# A nanobody against a clostridial ribonuclease P protein

The target is the protein component of ribonuclease P from Clostridia, an enzyme that processes transfer RNA precursors. All structures and binding outcomes here are predictions, and none has been tested by experiment.

Target sequence: MRINTLKRNKEFRYVYGRGNSLTTRNLVLVFLKRKSGGLRPGFSISKKIGGAVERNRLRRQLKAAYQEILKKYTVGNYHIIFIARQPIREAKFETMLRDMKTLMKKSGILGQKIPQGNKD

Starting nanobody: QVQLQESGGGLVQPGGSLRLSCAASGDIRSLKEMGWYRQSPGKQRELVATIFSDGVTLHVYSVKGRFTISRENAKNAWYLQMNSLKPEDTGVYYCHARSRGGRDSWGQGTQVTVSS

Predicted complex (target, then binder):
């Protein structure tokens, strides 16, 4: 399944210039509320984090964590950017997921929890 | 009730720096949120930055990259490092705390003036 990401440099610059930020050890979230259009994320991993192979691995893991969260929560209309910080290189997936969920909750992006039970 | 007292305000030239301190009368580990607001003449008090009990920080877009909130649990204090100050940063800066029960506490405010 494809994520509807921010794609153009001007979209990234607009969010950067107008969005507030929340910061954990591993991640920064820049978030900008919109009137419509649902949630659109960008993922920014600097060359200082690592080589191309490592950055692609981290991007894949961040997208996977994002998709896990979206399975469990409704979302508001936001354009957002996740920015990797240096310690993320050593973070386990569970830590990335926890950090991302915390940032998305504190920003007001996450709404109601979607029921996960499967009993008949 | 937690009592809060600001210090570190003053007059500074554009591009300069100031460090604000907020001293709390009690253990800040019992607080959910610790932050800074500012109020310019004729405007409403606005959020500048918050640090949460779990260490997450929030900075508003207008100070992002220039201001940094931090805390020191052992001293029951939190700080706002303000770099690259601009005239539009001029105002009264208030420290703010929110308890886990949702009660807000405010300091008296400290004046920051950025002018040539």
């Amino acid at each position: 399944m494809r994520i509807n990401t921010l794609k153009r440099n001007k979209e990234f610059r607009y969010v950067y210039g107008r969005g507030n930020s929340l910061t954990t050890r591993n991640l920064v979230l820049v978030f900008l509320k919109r009137k419509s259009g649902g949630l659109r994320p960008g993922f920014s991993i600097s060359k200082k984090i690592g080589g191309a192979v490592e950055r692609n691995r981290l991007r894949r893991q961040l997208k996977a964590a994002y998709q896990e969260i979206l399975k469990k929560y409704t979302v508001g209309n936001y354009h957002i950017i996740f920015i990797a910080r240096q310690p993320i290189r050593e973070a386990k997936f569970e830590t990335m997921l926890r950090d991302m969920k915390t940032l998305m909750k504190k920003s007001g992006i996450l709404g109601q929890k979607i029921p996960q039970g499967n009993k008949d | 009730q937690v009592q809060l007292q600001e210090s570190g305000g003053g007059l500074v030239q554009p591009g300069g720096s100031l460090r604000l301190s907020c001293a709390a009368s009690g253990d800040i580990r019992s607080l959910k949120e610790m932050g800074w607001y500012r109020q310019s003449p004729g405007k409403q008090r606005e959020l500048v930055a918050t640090i949460f009990s779990d260490g997450v920080t929030l900075h508003v877009y207008s100070v992002k990259g220039r201001f940094t909130i931090s805390r020191e649990n052992a001293k029951n204090a939190w700080y706002l490092q303000m770099n690259s100050l601009k005239p539009e940063d001029t105002g009264v800066y208030y420290c703010h705390a929110r308890s886990r029960g949702g009660r807000d506490s405010w300091g008296q405010g400290t004046q920051v003036t950025v002018s040539s």

Residues are numbered sequentially along each chain, without an antibody numbering scheme.

The starting design lays its CDR2 along a target strand, with binder T57 and H59 forming backbone hydrogen bonds to target T23 and S21. Binder F52 and V56 lie against K106 on a target helix, and binder D54 forms a salt bridge with that lysine. Binder V56 also touches target L22, while binder L58 covers target L22 and F31.

The framework extends the interface. Its V60 rests on target N20, Y61 meets target R18 and G19 and hydrogen-bonds through its backbone to N20, and K64 hydrogen-bonds to the backbone of target Y16 and G19. Every swap below is in the nanobody, and each trial is compared with the working design, the best one so far.

Trial 1. F52D/T57S/L58W is predicted to bind far worse, and no reliable pose emerges. Aspartate removes the ring beside target K106, serine favors a strand less than threonine does, and tryptophan demands more room over target L22 and F31. Any of these could contribute.

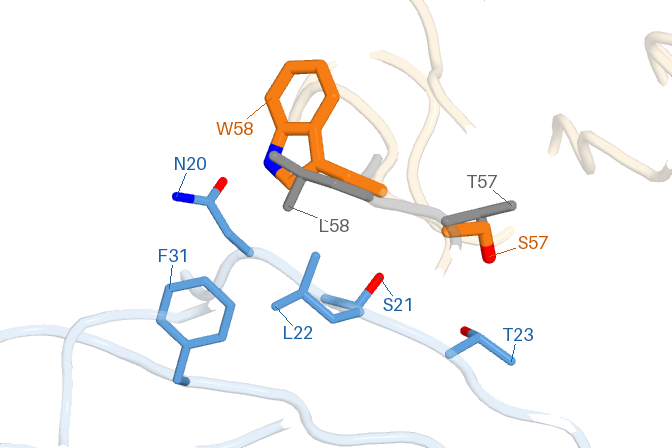
L58W and T57S near target N20, S21, L22, T23 and F31, with old side chains gray, new ones orange and target residues blue. Throughout, dashed lines are the polar contacts of just the one model drawn; the text goes by what most predictions agree on, which may be fewer bonds.

Trial 2. With F52H/D54I/T57P, the modelled interface deteriorates sharply and the nanobody's placement becomes uncertain. Isoleucine cannot form the salt bridge with target K106. Proline lacks a backbone amide hydrogen and restricts the chain, so it may also upset the pairing with target T23.

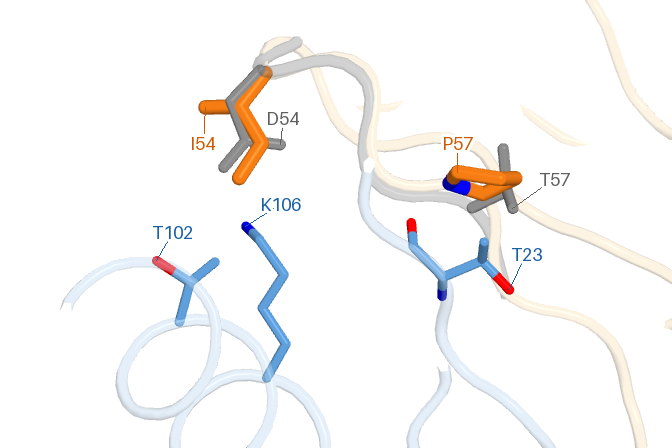
D54I and T57P overlaid on the earlier pose, near target T23, T102 and K106.

Trial 3. T57N/H59P is predicted to destabilize the complex severely, leaving no dependable pose. Both swaps fall on residues that hydrogen-bond to the target's backbone, at T23 and S21. Asparagine and proline are poor strand formers, which plausibly weakens this pairing.

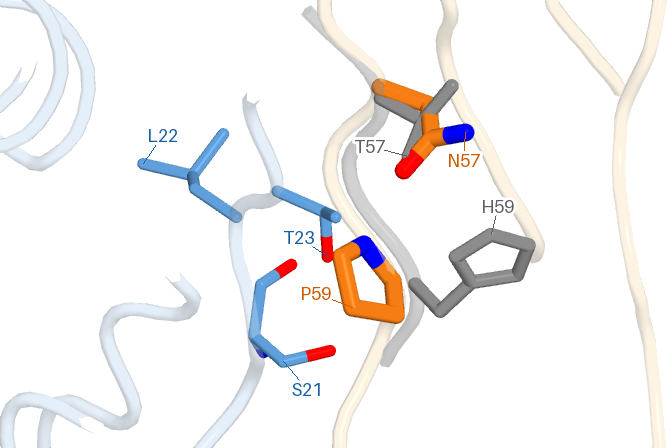
H59P and T57N on the earlier pose, beside target S21, L22 and T23.

Trial 4. For F52Y/D54T, predicted affinity decreases greatly, and the binding mode is unresolved. Tyrosine preserves the ring that lies against target K106, whereas threonine removes the charge that pairs with it. The lost charge is the likelier cause, though the swaps are not separated. The starting design remains the working design.

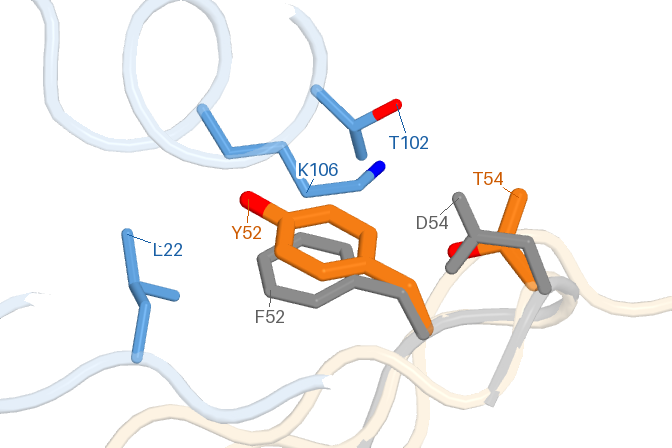
F52Y and D54T superposed on the earlier pose, with target L22, T102 and K106.

Trial 5. With E33D/F52Y/L58K, computed binding goes up. Binder Y52 lies against target K106 as phenylalanine did. K58 keeps the contact with target L22, presumably through its hydrocarbon stem, but gives up F31, and binder K64 gains packing against target Y16. Position 33, in CDR1, has no lasting target contact before or after.

No single swap can be credited, but tyrosine is evidently acceptable at 52, which strengthens the suspicion of D54T in trial 4. All three swaps enter the working design.

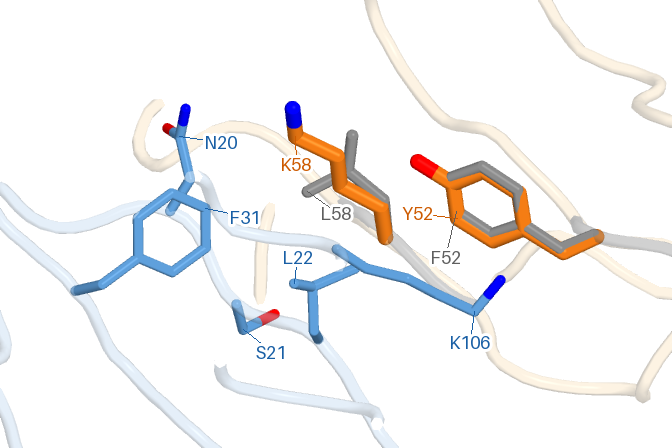
L58K and F52Y beside target N20, S21, L22, F31 and K106.

Trial 6. Y52H/D54E is predicted to bind much worse, with no trustworthy pose. Glutamate retains the negative charge but carries it farther out, and histidine offers target K106 a smaller, more polar ring. Either the reach of the acid or the character of the ring may matter.

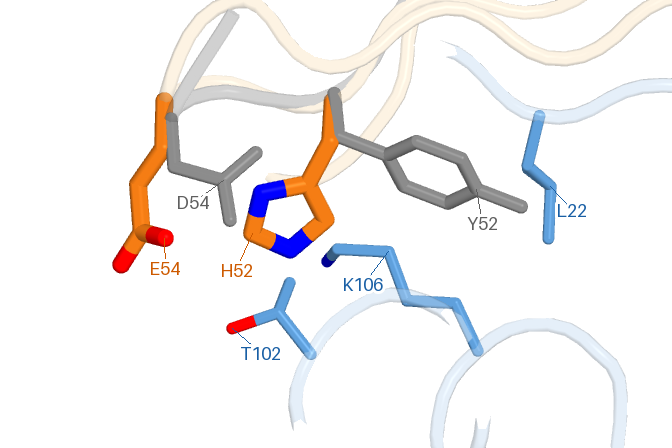
Y52H and D54E placed on the earlier pose, near target L22, T102 and K106.

Trial 7. Under Y52R/D54E/K58A, the modelled interface deteriorates badly and its geometry is left in doubt. Arginine brings a positive charge close to target K106, the acid is again lengthened, and alanine has little surface with which to cover target L22. Their effects cannot be disentangled.

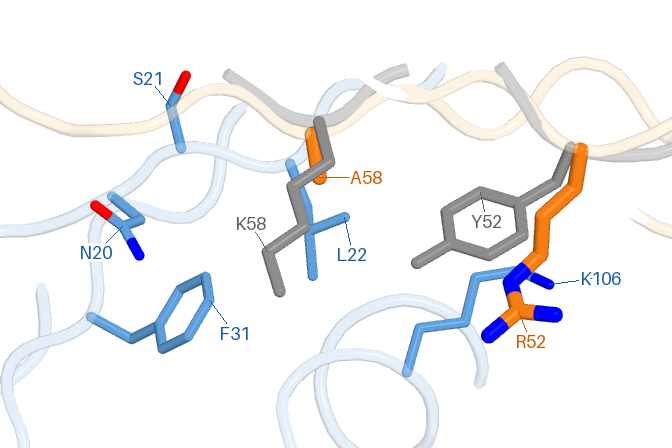
Y52R and K58A on the earlier pose, with target N20, S21, L22, F31 and K106.

Trial 8. Computed binding goes down steeply with D54S/T57K, and no clear pose remains. Serine can hydrogen-bond but cannot balance the charge of target K106. Lysine replaces a strand-favoring threonine opposite target T23 and adds positive charge near an already basic protein, which may compound the loss.

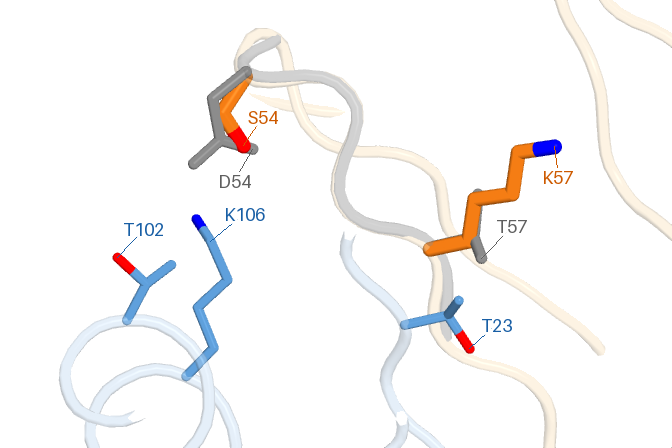
T57K and D54S overlaid on the earlier pose, near target T23, T102 and K106.

Trial 9. Y52F/K58L is predicted to destabilize the complex greatly, and the pose becomes unreliable. These swaps restore residues that contact target K106, L22 and F31 in the starting design, leaving E33D as the only difference from it. The contacts do not explain so large a drop.

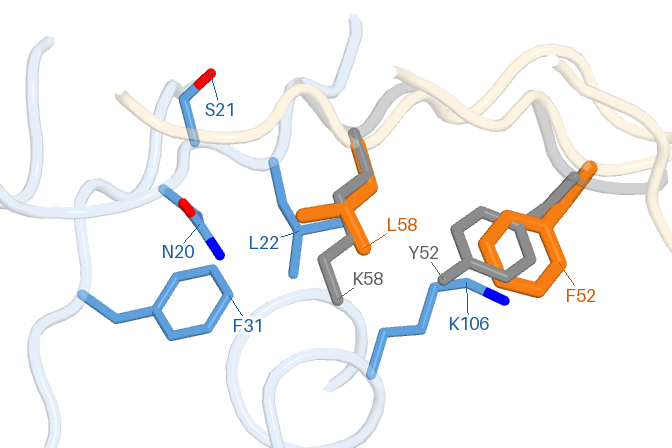
K58L and Y52F superposed on the earlier pose, with target N20, S21, L22, F31 and K106.

Trial 10. With V56E/H59D, predicted affinity decreases sharply and the nanobody finds no definite position. Valine lies between target L22 and K106, where glutamate might partly bury a charge despite the nearby lysine. Aspartate, a weak strand former, may also disturb the backbone bond to target S21.

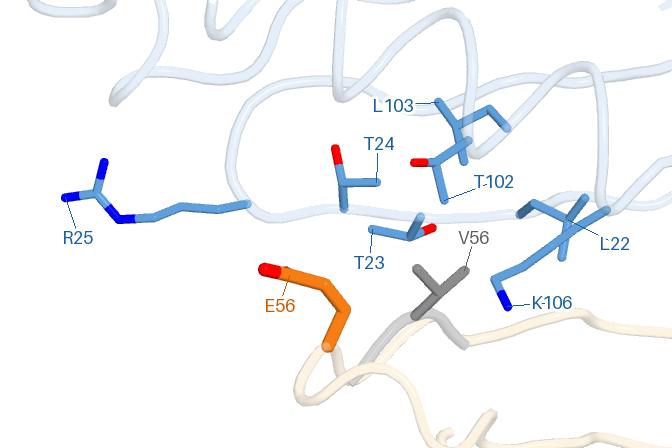
V56E on the earlier pose, among target L22, T23, T24, R25, T102, L103 and K106.

Trial 11. V56Y/T57Y is predicted to bind far worse, without a settled pose. Two compact, β-branched residues give way to large rings. Tyrosine suits strands in general, so crowding, particularly between target L22 and K106, seems a likelier explanation than backbone preference.

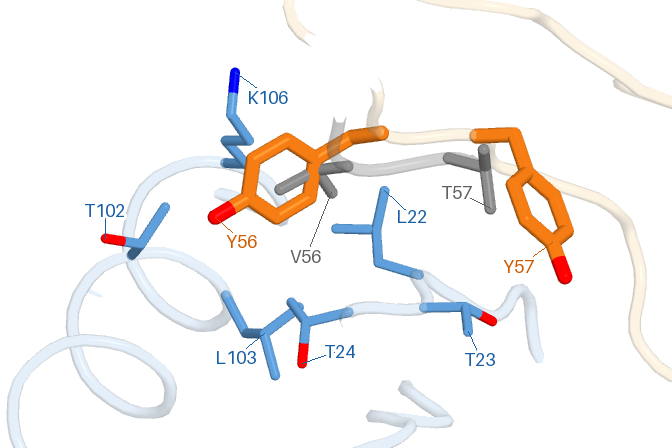
V56Y and T57Y near target L22, T23, T24, T102, L103 and K106.

Trial 12. The modelled interface deteriorates heavily with Y52R/G55A, and no pose is well supported. As in trial 7, arginine replaces the ring beside target K106 and may repel that lysine. Binder G55 only grazes target T23, so any cost of alanine would more likely arise within the loop.

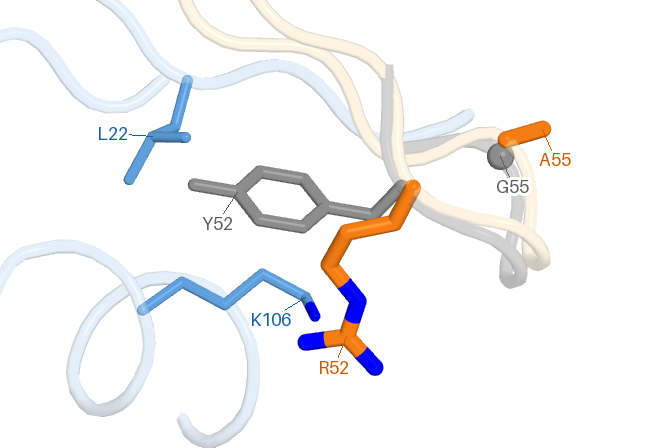
Y52R and G55A placed on the earlier pose, with target L22 and K106.

Trial 13. For T57Y/H59Y, computed binding goes far down and the arrangement becomes uncertain. The original residues hold target T23 and S21 through backbone atoms, which tyrosine also has. The contacts therefore offer no direct explanation, although the side chains may help set the strand's shape.

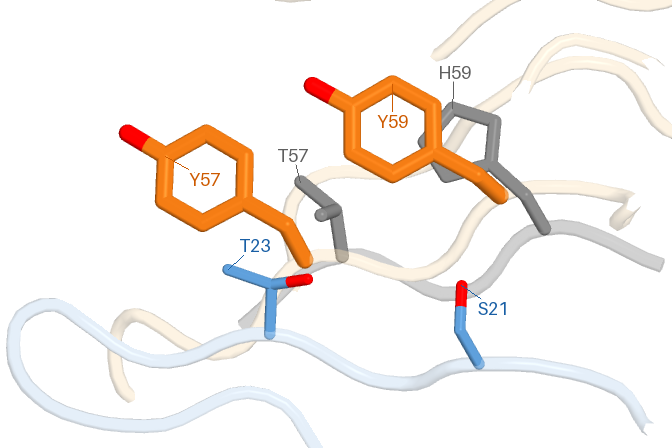
T57Y and H59Y opposite target S21 and T23.

Trial 14. S30R/Y52F/S99D leaves predicted affinity essentially unchanged. Phenylalanine takes over tyrosine's contact with target K106, while positions 30 in CDR1 and 99 in CDR3 still make no persistent target contact. The hydroxyl at 52 thus appears dispensable, which points tentatively to K58L in trial 9. The working design stays that of trial 5.

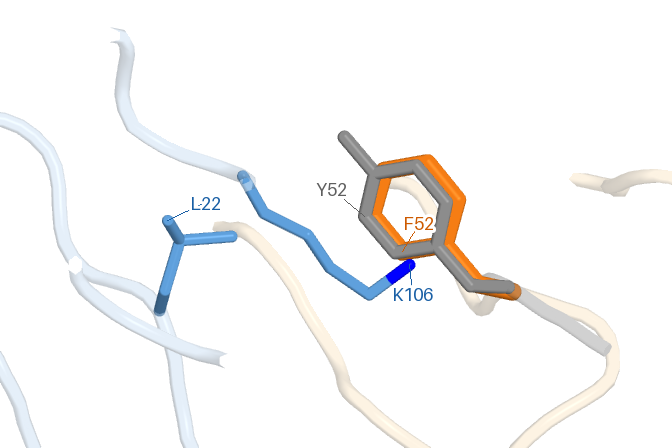
Y52F beside target L22 and K106.

Trial 15. V56L/K58V/H59Y is predicted to destabilize the complex severely, and no convincing pose results. Both side chains that touch target L22 change shape, growing at 56 and shrinking at 58, while the residue paired with target S21 changes too. Hydrophobic character alone seems insufficient without a close fit.

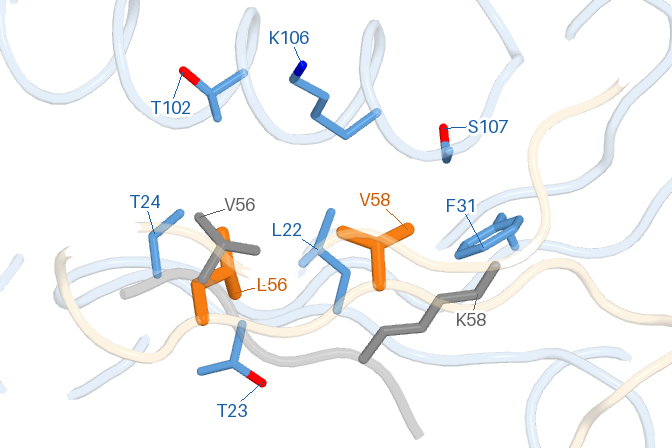
V56L and K58V near target L22, T23, T24, F31, T102, K106 and S107.

Trial 16. With Y52L/D54Y, predicted affinity decreases greatly and the pose is again doubtful. Target K106 loses both the aromatic face at binder position 52 and the opposing charge at 54. A ring at 54 apparently cannot make up for them.

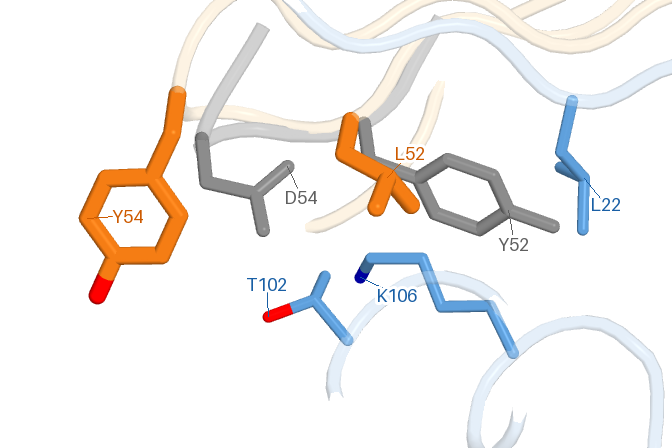
D54Y and Y52L overlaid on the earlier pose, near target L22, T102 and K106.

Trial 17. T57Y/K58E is predicted to bind much worse, with no secure placement. Glutamate puts a carboxylate on a shorter stem than lysine's, possibly too near the nonpolar target L22. However, T57Y also features in the losses of trials 11 and 13, so the charge reversal may not be responsible.

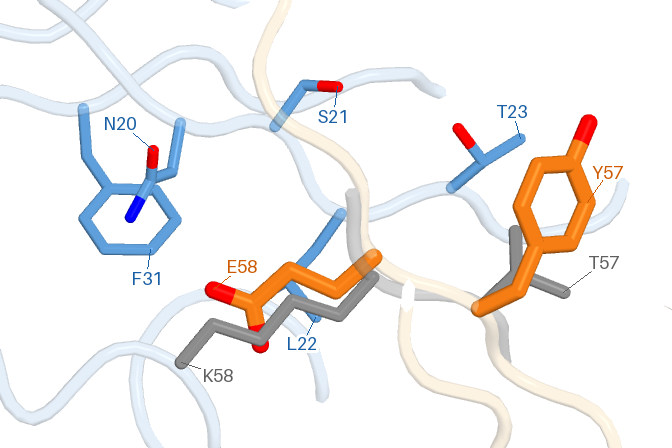
K58E and T57Y beside target N20, S21, L22, T23 and F31.

Trial 18. With L31F/G55S, the modelled interface improves. Position 31 in CDR1 has no stable target contact with either residue, and serine at 55 only brushes target T23, as glycine did. No new contact explains the gain, which may reflect a better-organized binder loop. Position 55 evidently accepts a side chain, making Y52R the stronger suspect in trial 12. Both swaps join the working design.

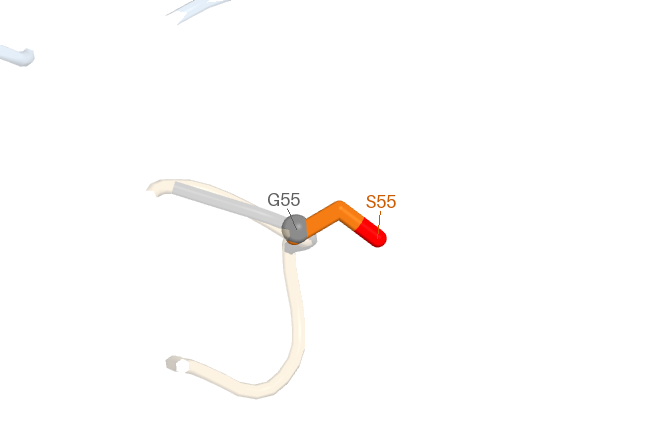
G55S, with no target residue near enough to be drawn.

Trial 19. S55D/K58F is predicted to bind better. Phenylalanine at 58 spreads across target N20, L22 and F31, where lysine reached only L22. Meanwhile binder V56 loses its contact with target L22, and binder V60 its contact with N20. Aspartate at 55 still just skims target T23.

The broader packing is a plausible source of the gain, although the added negative charge could also suit this basic target. Both swaps are carried forward.

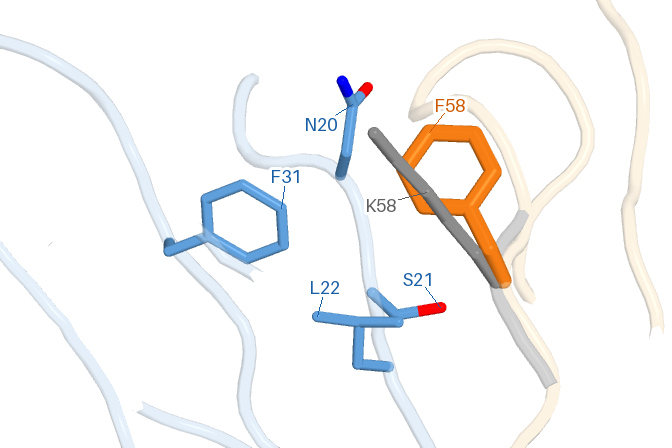
K58F against target N20, S21, L22 and F31.

The design from trial 19 is the best overall. It differs from the start by L31F/E33D/F52Y/G55D/L58F, is predicted to bind far better, and has a confidently modelled interface.

Final nanobody: QVQLQESGGGLVQPGGSLRLSCAASGDIRSFKDMGWYRQSPGKQRELVATIYSDDVTFHVYSVKGRFTISRENAKNAWYLQMNSLKPEDTGVYYCHARSRGGRDSWGQGTQVTVSS

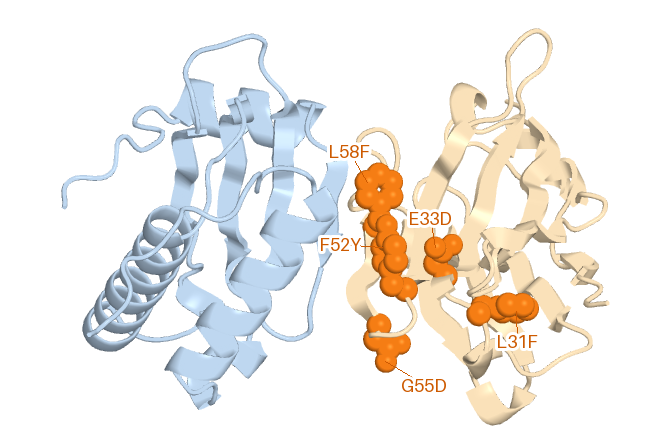
The whole final complex, with the target pale blue, the binder pale orange and side chains that differ from the start as orange spheres.

The predictions favor a binder that pairs with the target's strand and surrounds its K106, using CDR2 and the adjacent framework. Around that lysine, they favor tyrosine or phenylalanine at binder position 52, aspartate at 54 and a compact valine at 56. Binder T57 and H59 supply the backbone bonds to target T23 and S21. Framework Y61 holds target R18, G19 and N20, while K64 bonds to the backbone of target Y16 and G19 and rests against Y16, S21 and V30.

Position 58 has more latitude. Lysine appears in an improved design, but the best has phenylalanine covering target N20, L22 and F31. Peripheral position 55 accepts serine or aspartate.

The predictions discourage proline in the paired strand, arginine beside target K106, and replacement of binder D54, V56, T57 or H59. Every trial that alters one of these four lowers computed binding sharply. Because the swaps always come in combination, that pattern is firmer than the verdict on any one of them.